The starting design is a 118-residue nanobody set against a largely helical surface of a DUF1232 domain-containing protein from an unclassified Methanomethylovorans. All structures and binding outcomes described here are predictions, untested by experiment.

Target: MMKSFYDYLQEEINGLEGCFDRFILYIPDFFTLLCDLLRQNIDSEDRRIINSALAYFVVPNDRIYEEIYGPMGYVDDVYVCTFVLKKIQEKYGYEFLEQLWDHDEELDRVLDYSYNKSLQLLGNQDLIKEILQYSGLD

Starting design: EVQLQASGGGLVQPGGSLRLSCAASGITFSSYFMSWYRQAPGKQREVVATIFISGYTEYQDSVEGRFTISRDMAKNTVYLQMNSLKPEDTAVYFCNALSFSGGKKAYWGQGTQVTVSS

Structure prediction before any mutation:
């Protein structure tokens, strides 16, 4: 039986802990937060952008994601997730998200760091526009 | 089309140095994350160092301070300078290019063997 997508992400990220900045390690937590937000009372447009972020995650047909792209392949996923999470935070407030966040580190700090770091690493405004357009978030 | 050719591996004593090179064709480094990975016998492949599109660099904890990744845009080549080598660094080293433009795509070079042994 195939493991859940969360379990898959957790296994991939756990293998990376020794090499990466902490922001990549939050991918399973960002994924969970987005899923939990869909269970909340939010507008249909907010549901659409959350689903767009969740759909952005690439799952290879019959191979492990890390084998195809390497662990740095999550940088754009972090950007897309945090872009949407910041939009939700702006509309519904910090506490609305924080109540769903189940991690030792404070959500506000983690979200801002991960968003800004992923932008820094991608480093190209044309690429950022392309990523947002591809994911339906432009 | 896209080709990554890694070289510079060899046998070296503990404490020694090596410089790996990855010559690329068919890509422009400014649009790619370039990484070095390594795989020891019986272990999973692990990322060692990455130079991002922005030029920013990151390293695996066990090599930080000893290894330096760099790129030469004119020669379309990525380097891994490996100093203070330890037996634990023994592995096949691979270079990787990752693009996010036009859909996510990854390219892997052939490995080059690094052996640190007395």
């Amino acid at each position: 039986m195939m493991k859940s997508f969360y379990d898959y992400l957790q296994e991939e990220i756990n293998g990376l802990e020794g090499c990466f900045d902490r922001f990549i390690l939050y991918i399973p937590d960002f994924f969970t937060l987005l899923c939990d937000l869909l269970r909340q009372n939010i507008d249909s447009e907010d549901r659409r952008i959350i689903n767009s972020a969740l759909a952005y995650f690439v799952v290879p047909n019959d191979r492990i994601y890390e084998e195809i792209y390497g662990p740095m392949g999550y940088v754009d996923d972090v950007y897309v997730c945090t872009f949407v999470l910041k939009k939700i935070q702006e509309k519904y407030g910090y506490e609305f998200l924080e109540q769903l966040w189940d991690h030792d580190e404070e959500l506000d700090r983690v979200l801002d760091y991960s968003y800004n770091k992923s932008l820094q690493l991608l480093g190209n405004q044309d690429l950022i526009k392309e990523i947002l357009q591809y994911s339906g978030l432009d | 089309e896209v080709q990554l050719q890694a070289s510079g591996g060899g046998l070296v004593q503990p404490g020694g140095s090596l410089r790996l090179s990855c010559a690329a064709s068919g890509i422009t480094f400014s649009s790619y994350f370039m990484s070095w990975y390594r795989q020891a016998p019986g272990k999973q492949r692990e990322v060692v160092a990455t130079i991002f599109i922005s030029g920013y660099t990151e390293y695996q904890d066990s090599v930080e301070g000893r290894f330096t990744i760099s790129r030469d845009m004119a020669k379309n080549t990525v380097y891994l300078q490996m100093n203070s080598l330890k037996p634990e660094d023994t592995a096949v080293y691979f270079c990787n290019a990752l693009s996010f433009s036009g859909g996510k795509k990854a390219y892997w070079g052939q490995g080059t063997q690094v052996t640190v042994s007395s």

Residues are numbered sequentially along each chain, without an antibody scheme. The binder's Phe33 in CDR1, Phe52 and Ile53 in CDR2, and Leu98 and Phe100 in CDR3 cover a hydrophobic patch around target Met72, Leu121 and Leu122. CDR2 also reaches target Lys117 and Gln120, CDR3 meets target Asp76, Asp77 and Glu130, and the framework rests against target Phe20 and Pro71. Each trial modifies the best design so far, called the parent.

## Trial 1: Position 106

Ala106Ser adds a hydroxyl to a CDR3 residue resting on target Tyr69. In the prediction, the substitution appears neutral, and the parent is retained. Serine keeps that packing and hydrogen-bonds to the backbone of target Ile68, a gain perhaps offset by the cost of desolvating the hydroxyl.

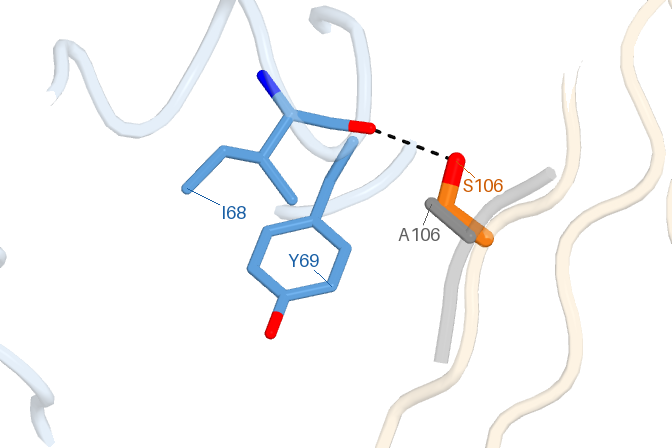
Ala106Ser beside target Ile68 and Tyr69, with the old side chain gray, the new one orange and target residues blue. These views use one predicted model apiece and draw its polar contacts as dashes; the text follows the consensus of the predictions, so the two can differ.

## Trial 2: Positions 54, 58, 102 and 104

Ser54Thr/Glu58Asp/Gly102Asp/Lys104Leu alters polar contacts to target Gln120, Lys117, Glu130 and the Asp76–Asp77 pair, respectively. Given these substitutions, the binder is predicted to bind far worse. No reliable pose emerges. Removing a positive charge and adding a negative one plausibly makes CDR3 a poor match for this acidic surface.

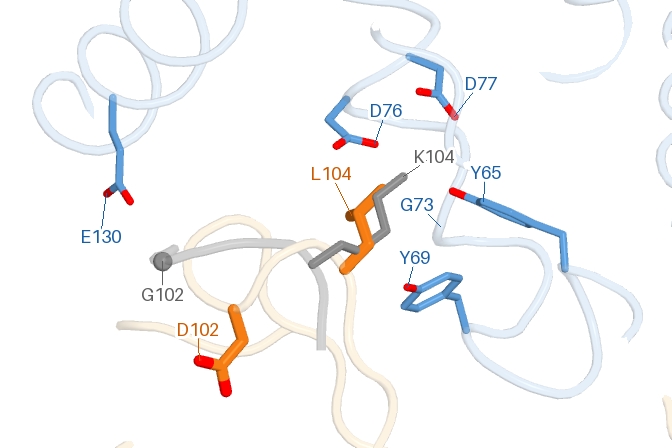
Lys104Leu/Gly102Asp laid onto the parent's pose, near target Asp76, Asp77 and Glu130.

## Trial 3: Positions 53, 58, 101 and 103

Ile53Val/Glu58Asn/Ser101Glu/Gly103Asn changes the partners of target Leu122, Lys117 and Glu130, plus a glycine without a lasting contact. When the set enters the parent, predicted binding is greatly weakened. The binder's placement becomes uncertain; repulsion between the new glutamate and target Glu130 is one possible cause.

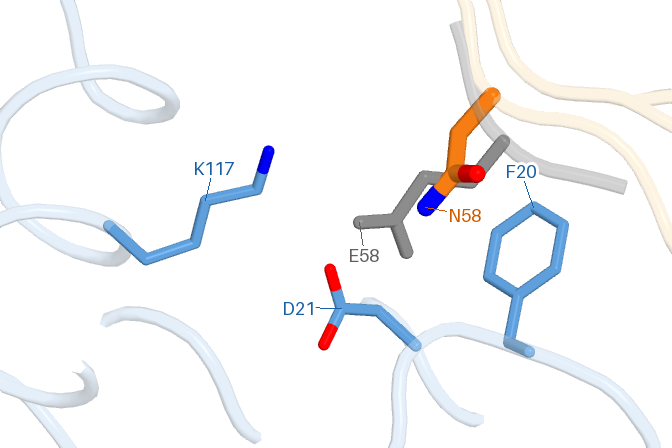
Glu58Asn with target Phe20, Asp21 and Lys117.

## Trial 4: Positions 56, 101, 104 and 106

Tyr56Met/Ser101Tyr/Lys104Ser/Ala106Leu affects hydrogen bonds to target Lys117 and Glu130, salt bridges to its Asp76 and Asp77, and packing against its Tyr69. With these included, the binder is expected to fall far short of the parent. The model settles on no clear arrangement, and both lost charge pairing and added bulk could contribute.

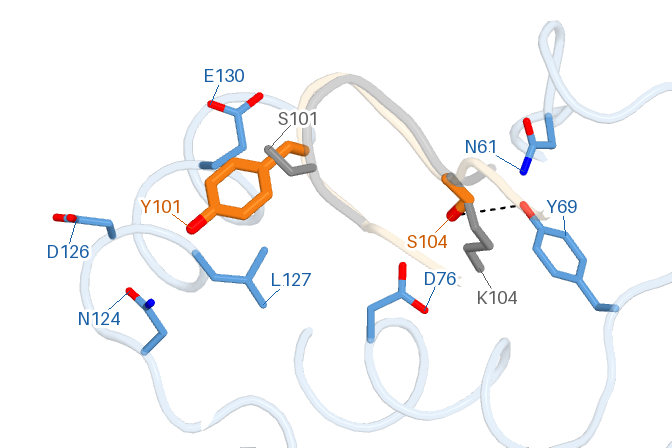
Lys104Ser/Ser101Tyr near target Tyr69, Asp76, Leu127 and Glu130.

## Trial 5: Positions 53, 56, 101 and 102

Ile53Leu/Tyr56His/Ser101Gly/Gly102Ser replaces CDR2 residues touching target Leu122, Lys117 and Leu121, and both hydrogen-bond partners of target Glu130. By computation, the set appears to compromise binding. All four new residues only graze the target, and binder Ser54 loses its bond to the target's Gln120 backbone, suggesting that both loops fit more loosely.

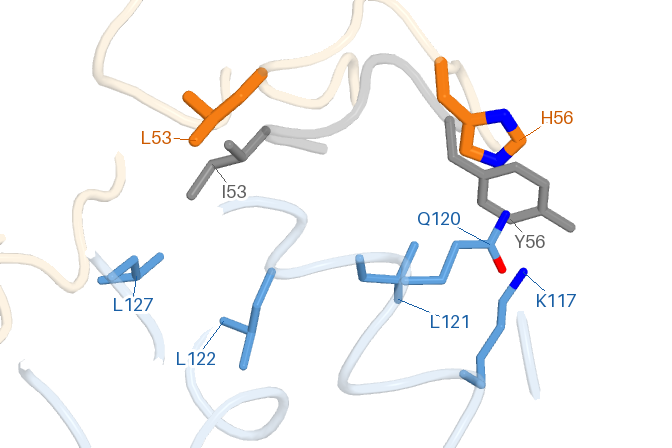
Tyr56His/Ile53Leu with target Lys117, Gln120, Leu121 and Leu122.

## Trial 6: Position 100

Phe100Lys replaces a CDR3 ring lying against target Gly73, Asp76, Leu122 and Leu127. With lysine here, the binder is expected to bind far worse. It cannot be placed with confidence. Despite the nearby aspartate, a flexible, charged chain probably cannot replace the ring's packing against the leucines.

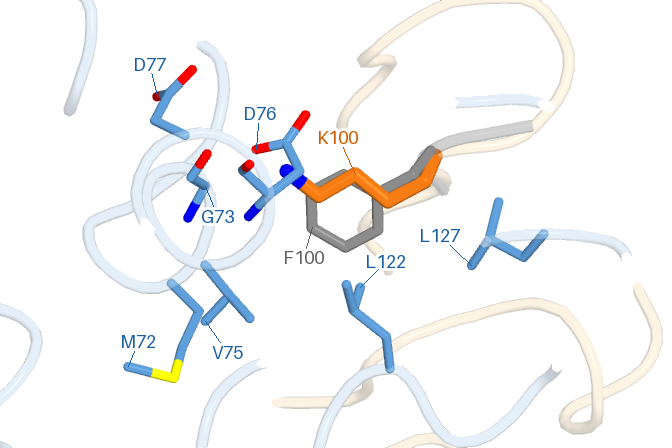
Phe100Lys laid onto the parent's pose, among target Gly73, Asp76, Leu122 and Leu127.

## Trial 7: Position 58

Glu58Val removes a CDR2 carboxylate that pairs with target Lys117 but also lies near the like-charged target Asp21. When it is introduced, modelled binding is weakened. The pose is unresolved, but the short, branched valine may surrender the salt bridge without reaching anything in exchange.

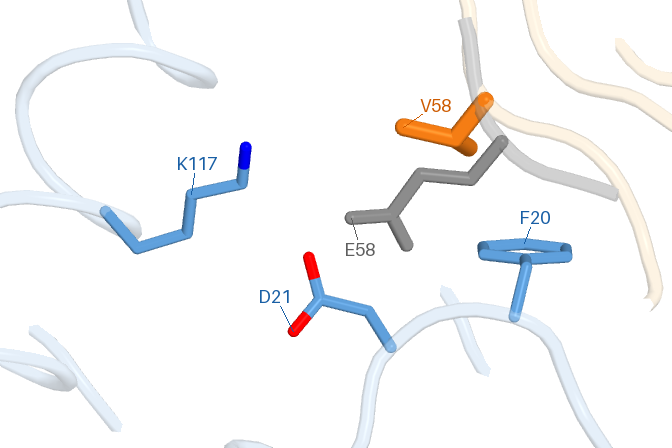
Glu58Val beside target Phe20, Asp21 and Lys117.

## Trial 8: Positions 50, 54, 56 and 103

In Thr50Ala/Ser54Phe/Tyr56Arg/Gly103Leu, the original threonine brushes target Met72, while the serine and tyrosine hydrogen-bond to target Gln120 and Lys117. Carrying this set, the binder is predicted to underperform the parent by a wide margin. No dependable complex results; phenylalanine might crowd the target's helix, and arginine might repel its Lys117.

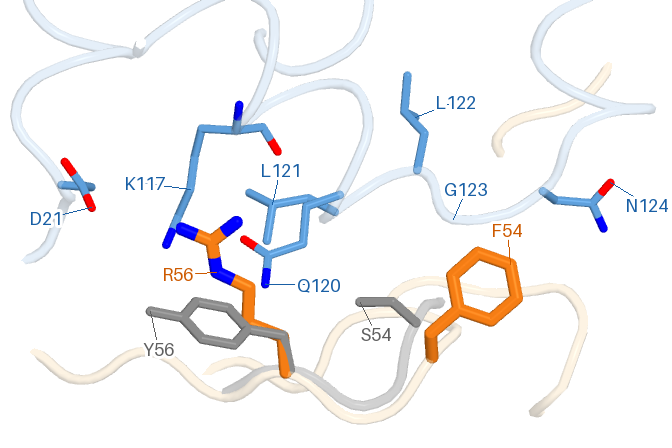
Tyr56Arg/Ser54Phe laid onto the parent's pose, near target Lys117, Gln120 and Leu121.

## Trial 9: Position 100

Phe100Tyr adds only a hydroxyl to the ring that meets target Gly73, Asp76, Leu122 and Leu127. In the model, it appears to compromise binding severely. The pose is again uncertain. Together with the lysine result, this suggests a snug site that tolerates polar tips poorly.

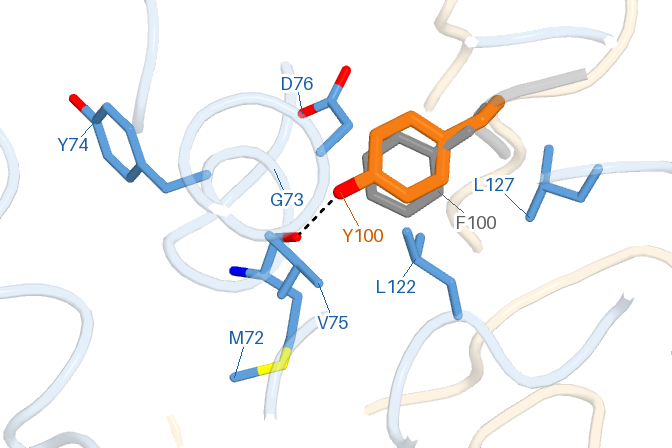
Phe100Tyr among target Gly73, Val75, Asp76, Leu122 and Leu127.

## Trial 10: Positions 52, 54, 59 and 104

Phe52Asp/Ser54Gln/Tyr59Thr/Lys104Glu changes the ring over target Met72 and Leu121, the partner of target Gln120, a tyrosine without stable contacts, and the salt-bridging lysine. Given these, the binder is expected to bind far worse. No convincing pose is found, plausibly because new carboxylates would face both the hydrophobic patch and the target's aspartate pair.

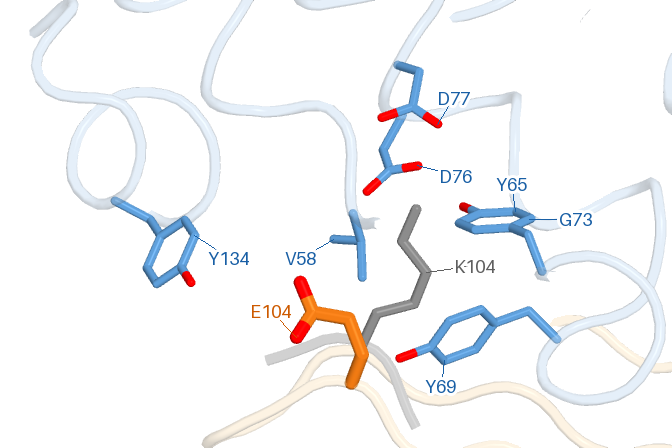
Lys104Glu laid onto the parent's pose, near target Tyr65, Asp76 and Asp77.

## Trial 11: Positions 50, 100, 101 and 104

Thr50Pro/Phe100Gln/Ser101Arg/Lys104Tyr alters a light contact with target Met72 and the CDR3 contacts to its Leu122, Leu127, Glu130, Asp76 and Asp77. When these are introduced, computed binding drops steeply. The interface is left undefined. Lost ring packing, lost salt bridges and a proline-distorted strand are all candidate causes.

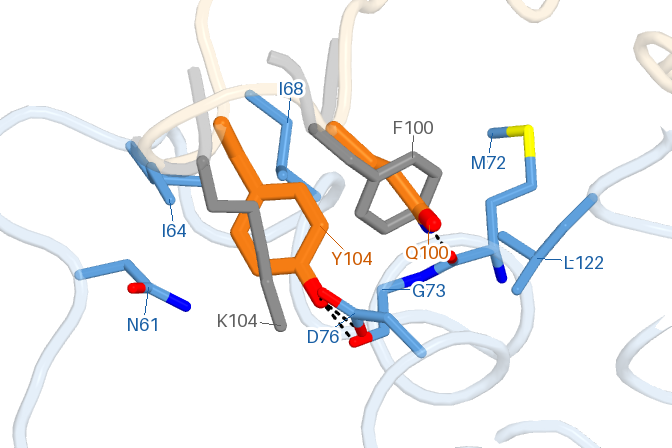
Lys104Tyr/Phe100Gln with target Met72, Gly73, Asp76 and Leu122.

## Trial 12: Position 56

Tyr56Asp replaces a CDR2 ring that hydrogen-bonds to target Lys117 and leans on target Leu121. As long as it is included, the binder is predicted to outbind the parent, and this variant becomes the new parent.

Asp56 hydrogen-bonds to target Gln120. Binder Ser54 trades its bond to that residue's backbone for packing against target Leu121, and binder Glu58 gains a bond to the backbone of target Asp21, although binder Arg45 loses one to target Glu67. A short acidic side chain may let CDR2 settle more favorably along this helix, near the positive charge of target Lys117.

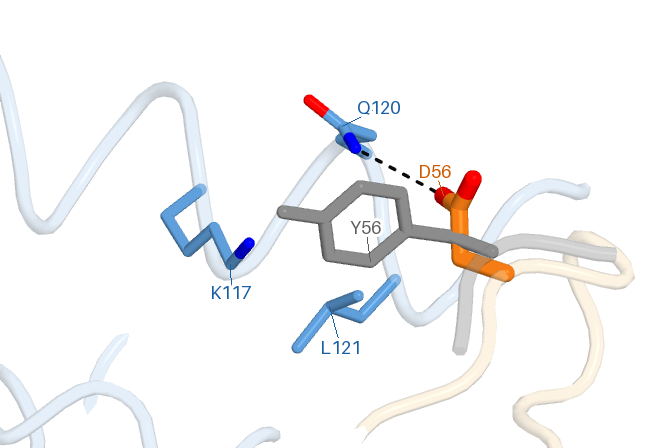
Tyr56Asp with target Lys117, Gln120 and Leu121.

## Trial 13: Positions 33, 101, 104 and 105

Phe33Leu/Ser101Arg/Lys104Arg/Lys105Gly changes the ring on target Val75, Leu121 and Leu122, a partner of target Glu130, the salt-bridging lysine, and a lysine skimming target Tyr69. The calculation indicates greatly compromised binding. It yields no trustworthy pose, so retaining a positive charge at binder position 104 is apparently insufficient in this combination.

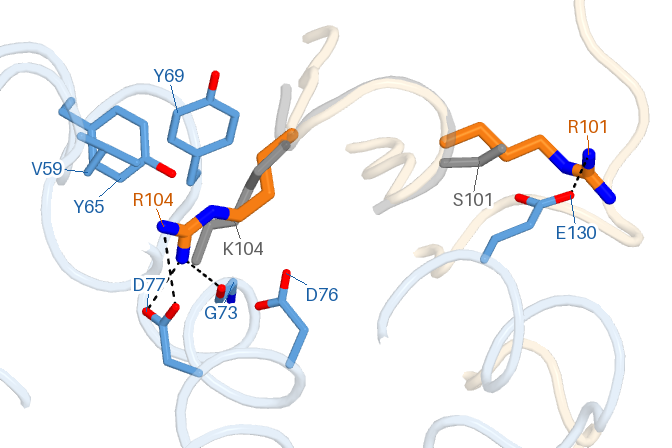
Lys104Arg/Ser101Arg near target Tyr69, Asp76, Asp77 and Glu130.

## Trial 14: Positions 31, 50, 52 and 58

Ser31Asn/Thr50Asn/Phe52Tyr/Glu58Leu alters a serine without a regular partner, two residues resting on target Met72, and the glutamate between target Asp21 and Lys117. Given this set, the binder is expected to bind better, and all four substitutions are carried forward.

Tyr52 preserves packing against target Met72 and Leu121 and adds a hydrogen bond to target Asp21. Leu58 gives up the salt bridge and lies along the target's Cys19–Asp21 loop, while binder Val47 shifts from target Phe20 to Cys19, forming a bond between backbones. Asn50 stays on target Met72, and Asn31 only brushes target Asn124. Leucine may relieve charge repulsion while reaching farther than valine could, but no single substitution can be credited.

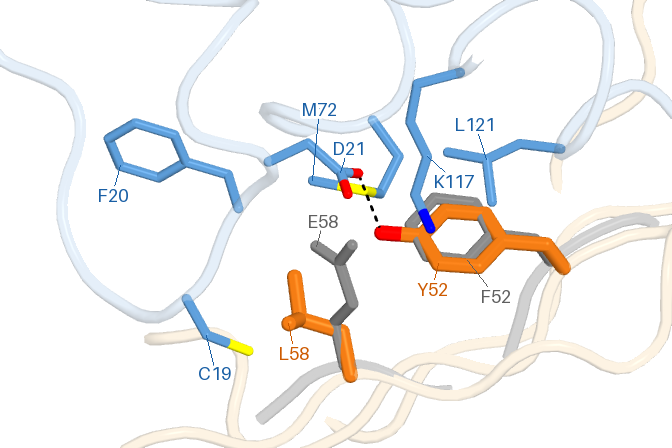
Glu58Leu/Phe52Tyr with target Cys19, Phe20, Asp21, Met72 and Leu121.

## Trial 15: Positions 56, 101, 104 and 105

Asp56Tyr/Ser101Thr/Lys104Arg/Lys105Ala reverts the partner of target Gln120 and changes CDR3 residues facing target Glu130, Asp76, Asp77 and Tyr69. When these enter the parent, predicted binding is much weaker. No firm pose remains. The reversion probably forfeits the earlier gain, and arginine may fit poorly in the lysine's place.

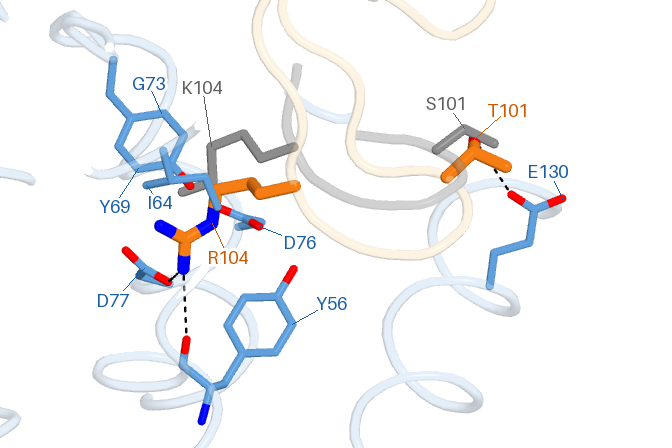
Lys104Arg/Ser101Thr near target Tyr69, Asp76, Asp77 and Glu130.

## Trial 16: Positions 54, 56, 98 and 101

Ser54Gly/Asp56Phe/Leu98Tyr/Ser101Lys replaces hydrogen-bond partners of target Leu121, Gln120 and Glu130, along with a leucine against target Tyr69 and Met72. With these included, the binder is expected to trail the parent badly. Its position is indeterminate; crowding by the new tyrosine and lost polar contacts are both possible explanations.

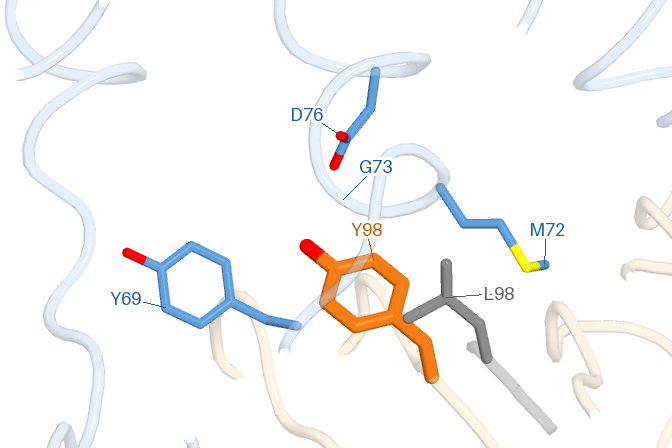
Leu98Tyr with target Tyr69, Met72, Gly73 and Asp76.

## Trial 17: Position 52

Tyr52Gln removes the ring that covers target Met72 and Leu121 and hydrogen-bonds to target Asp21. In the prediction, it appears to compromise binding heavily. Glutamine keeps only the Leu121 contact. Binder Phe33 and Ile53 lose their packing against target Val75 and Leu122, respectively, and the backbone bond to target Cys19 disappears. New contacts to target Phe20 and Gly70 do not compensate, suggesting that the ring helps seat the wider interface.

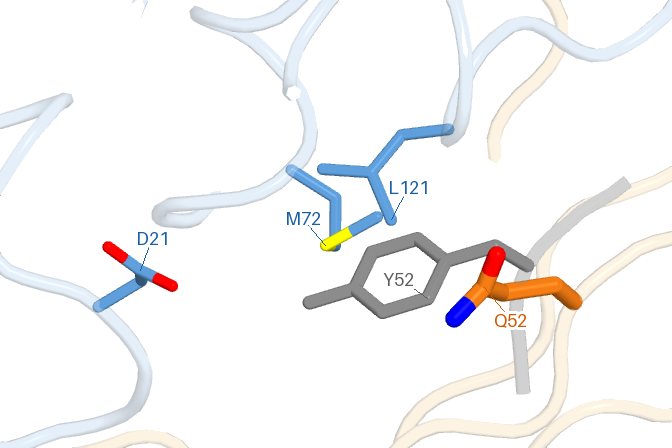
Tyr52Gln with target Asp21, Met72 and Leu121.

## The resulting design

The best design is that of trial 14, which carries Ser31Asn/Thr50Asn/Phe52Tyr/Tyr56Asp/Glu58Leu. Its interface is confidently modelled, and it is predicted to bind far better than the starting design.

Final design: EVQLQASGGGLVQPGGSLRLSCAASGITFSNYFMSWYRQAPGKQREVVANIYISGDTLYQDSVEGRFTISRDMAKNTVYLQMNSLKPEDTAVYFCNALSFSGGKKAYWGQGTQVTVSS

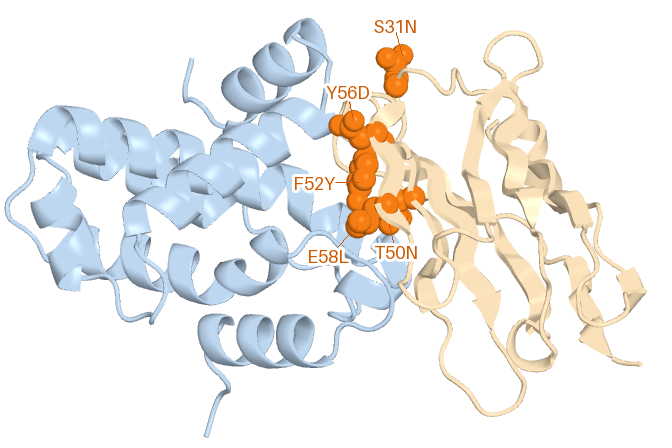
The final complex, with the target pale blue, the binder pale orange and side chains that differ from the start as orange spheres.

The predictions favor a binder that covers target Met72, Leu121 and Leu122 with aromatic rings. Single substitutions give the clearest evidence: binder position 100 prefers phenylalanine to either tyrosine or lysine, and position 52 strongly prefers tyrosine to glutamine. Binder Phe33, Ile53 and Leu98 complete this hydrophobic core, though none is tested alone.

At the rim, the predictions favor aspartate over tyrosine at binder position 56, facing target Gln120. Leucine at position 58 suits the target's Cys19–Asp21 loop, at least alongside its companion substitutions, whereas valine alone is unfavorable. In CDR3, the favored arrangement keeps Lys104 against target Asp76 and Asp77, and the small Ser101 and Gly102 against target Glu130. Every variant altering these three fares worse in the predictions, although each also carries other changes. The features to avoid therefore appear to be non-aromatic polar replacements for the core rings, and added bulk or negative charge where CDR3 meets the target's acidic residues.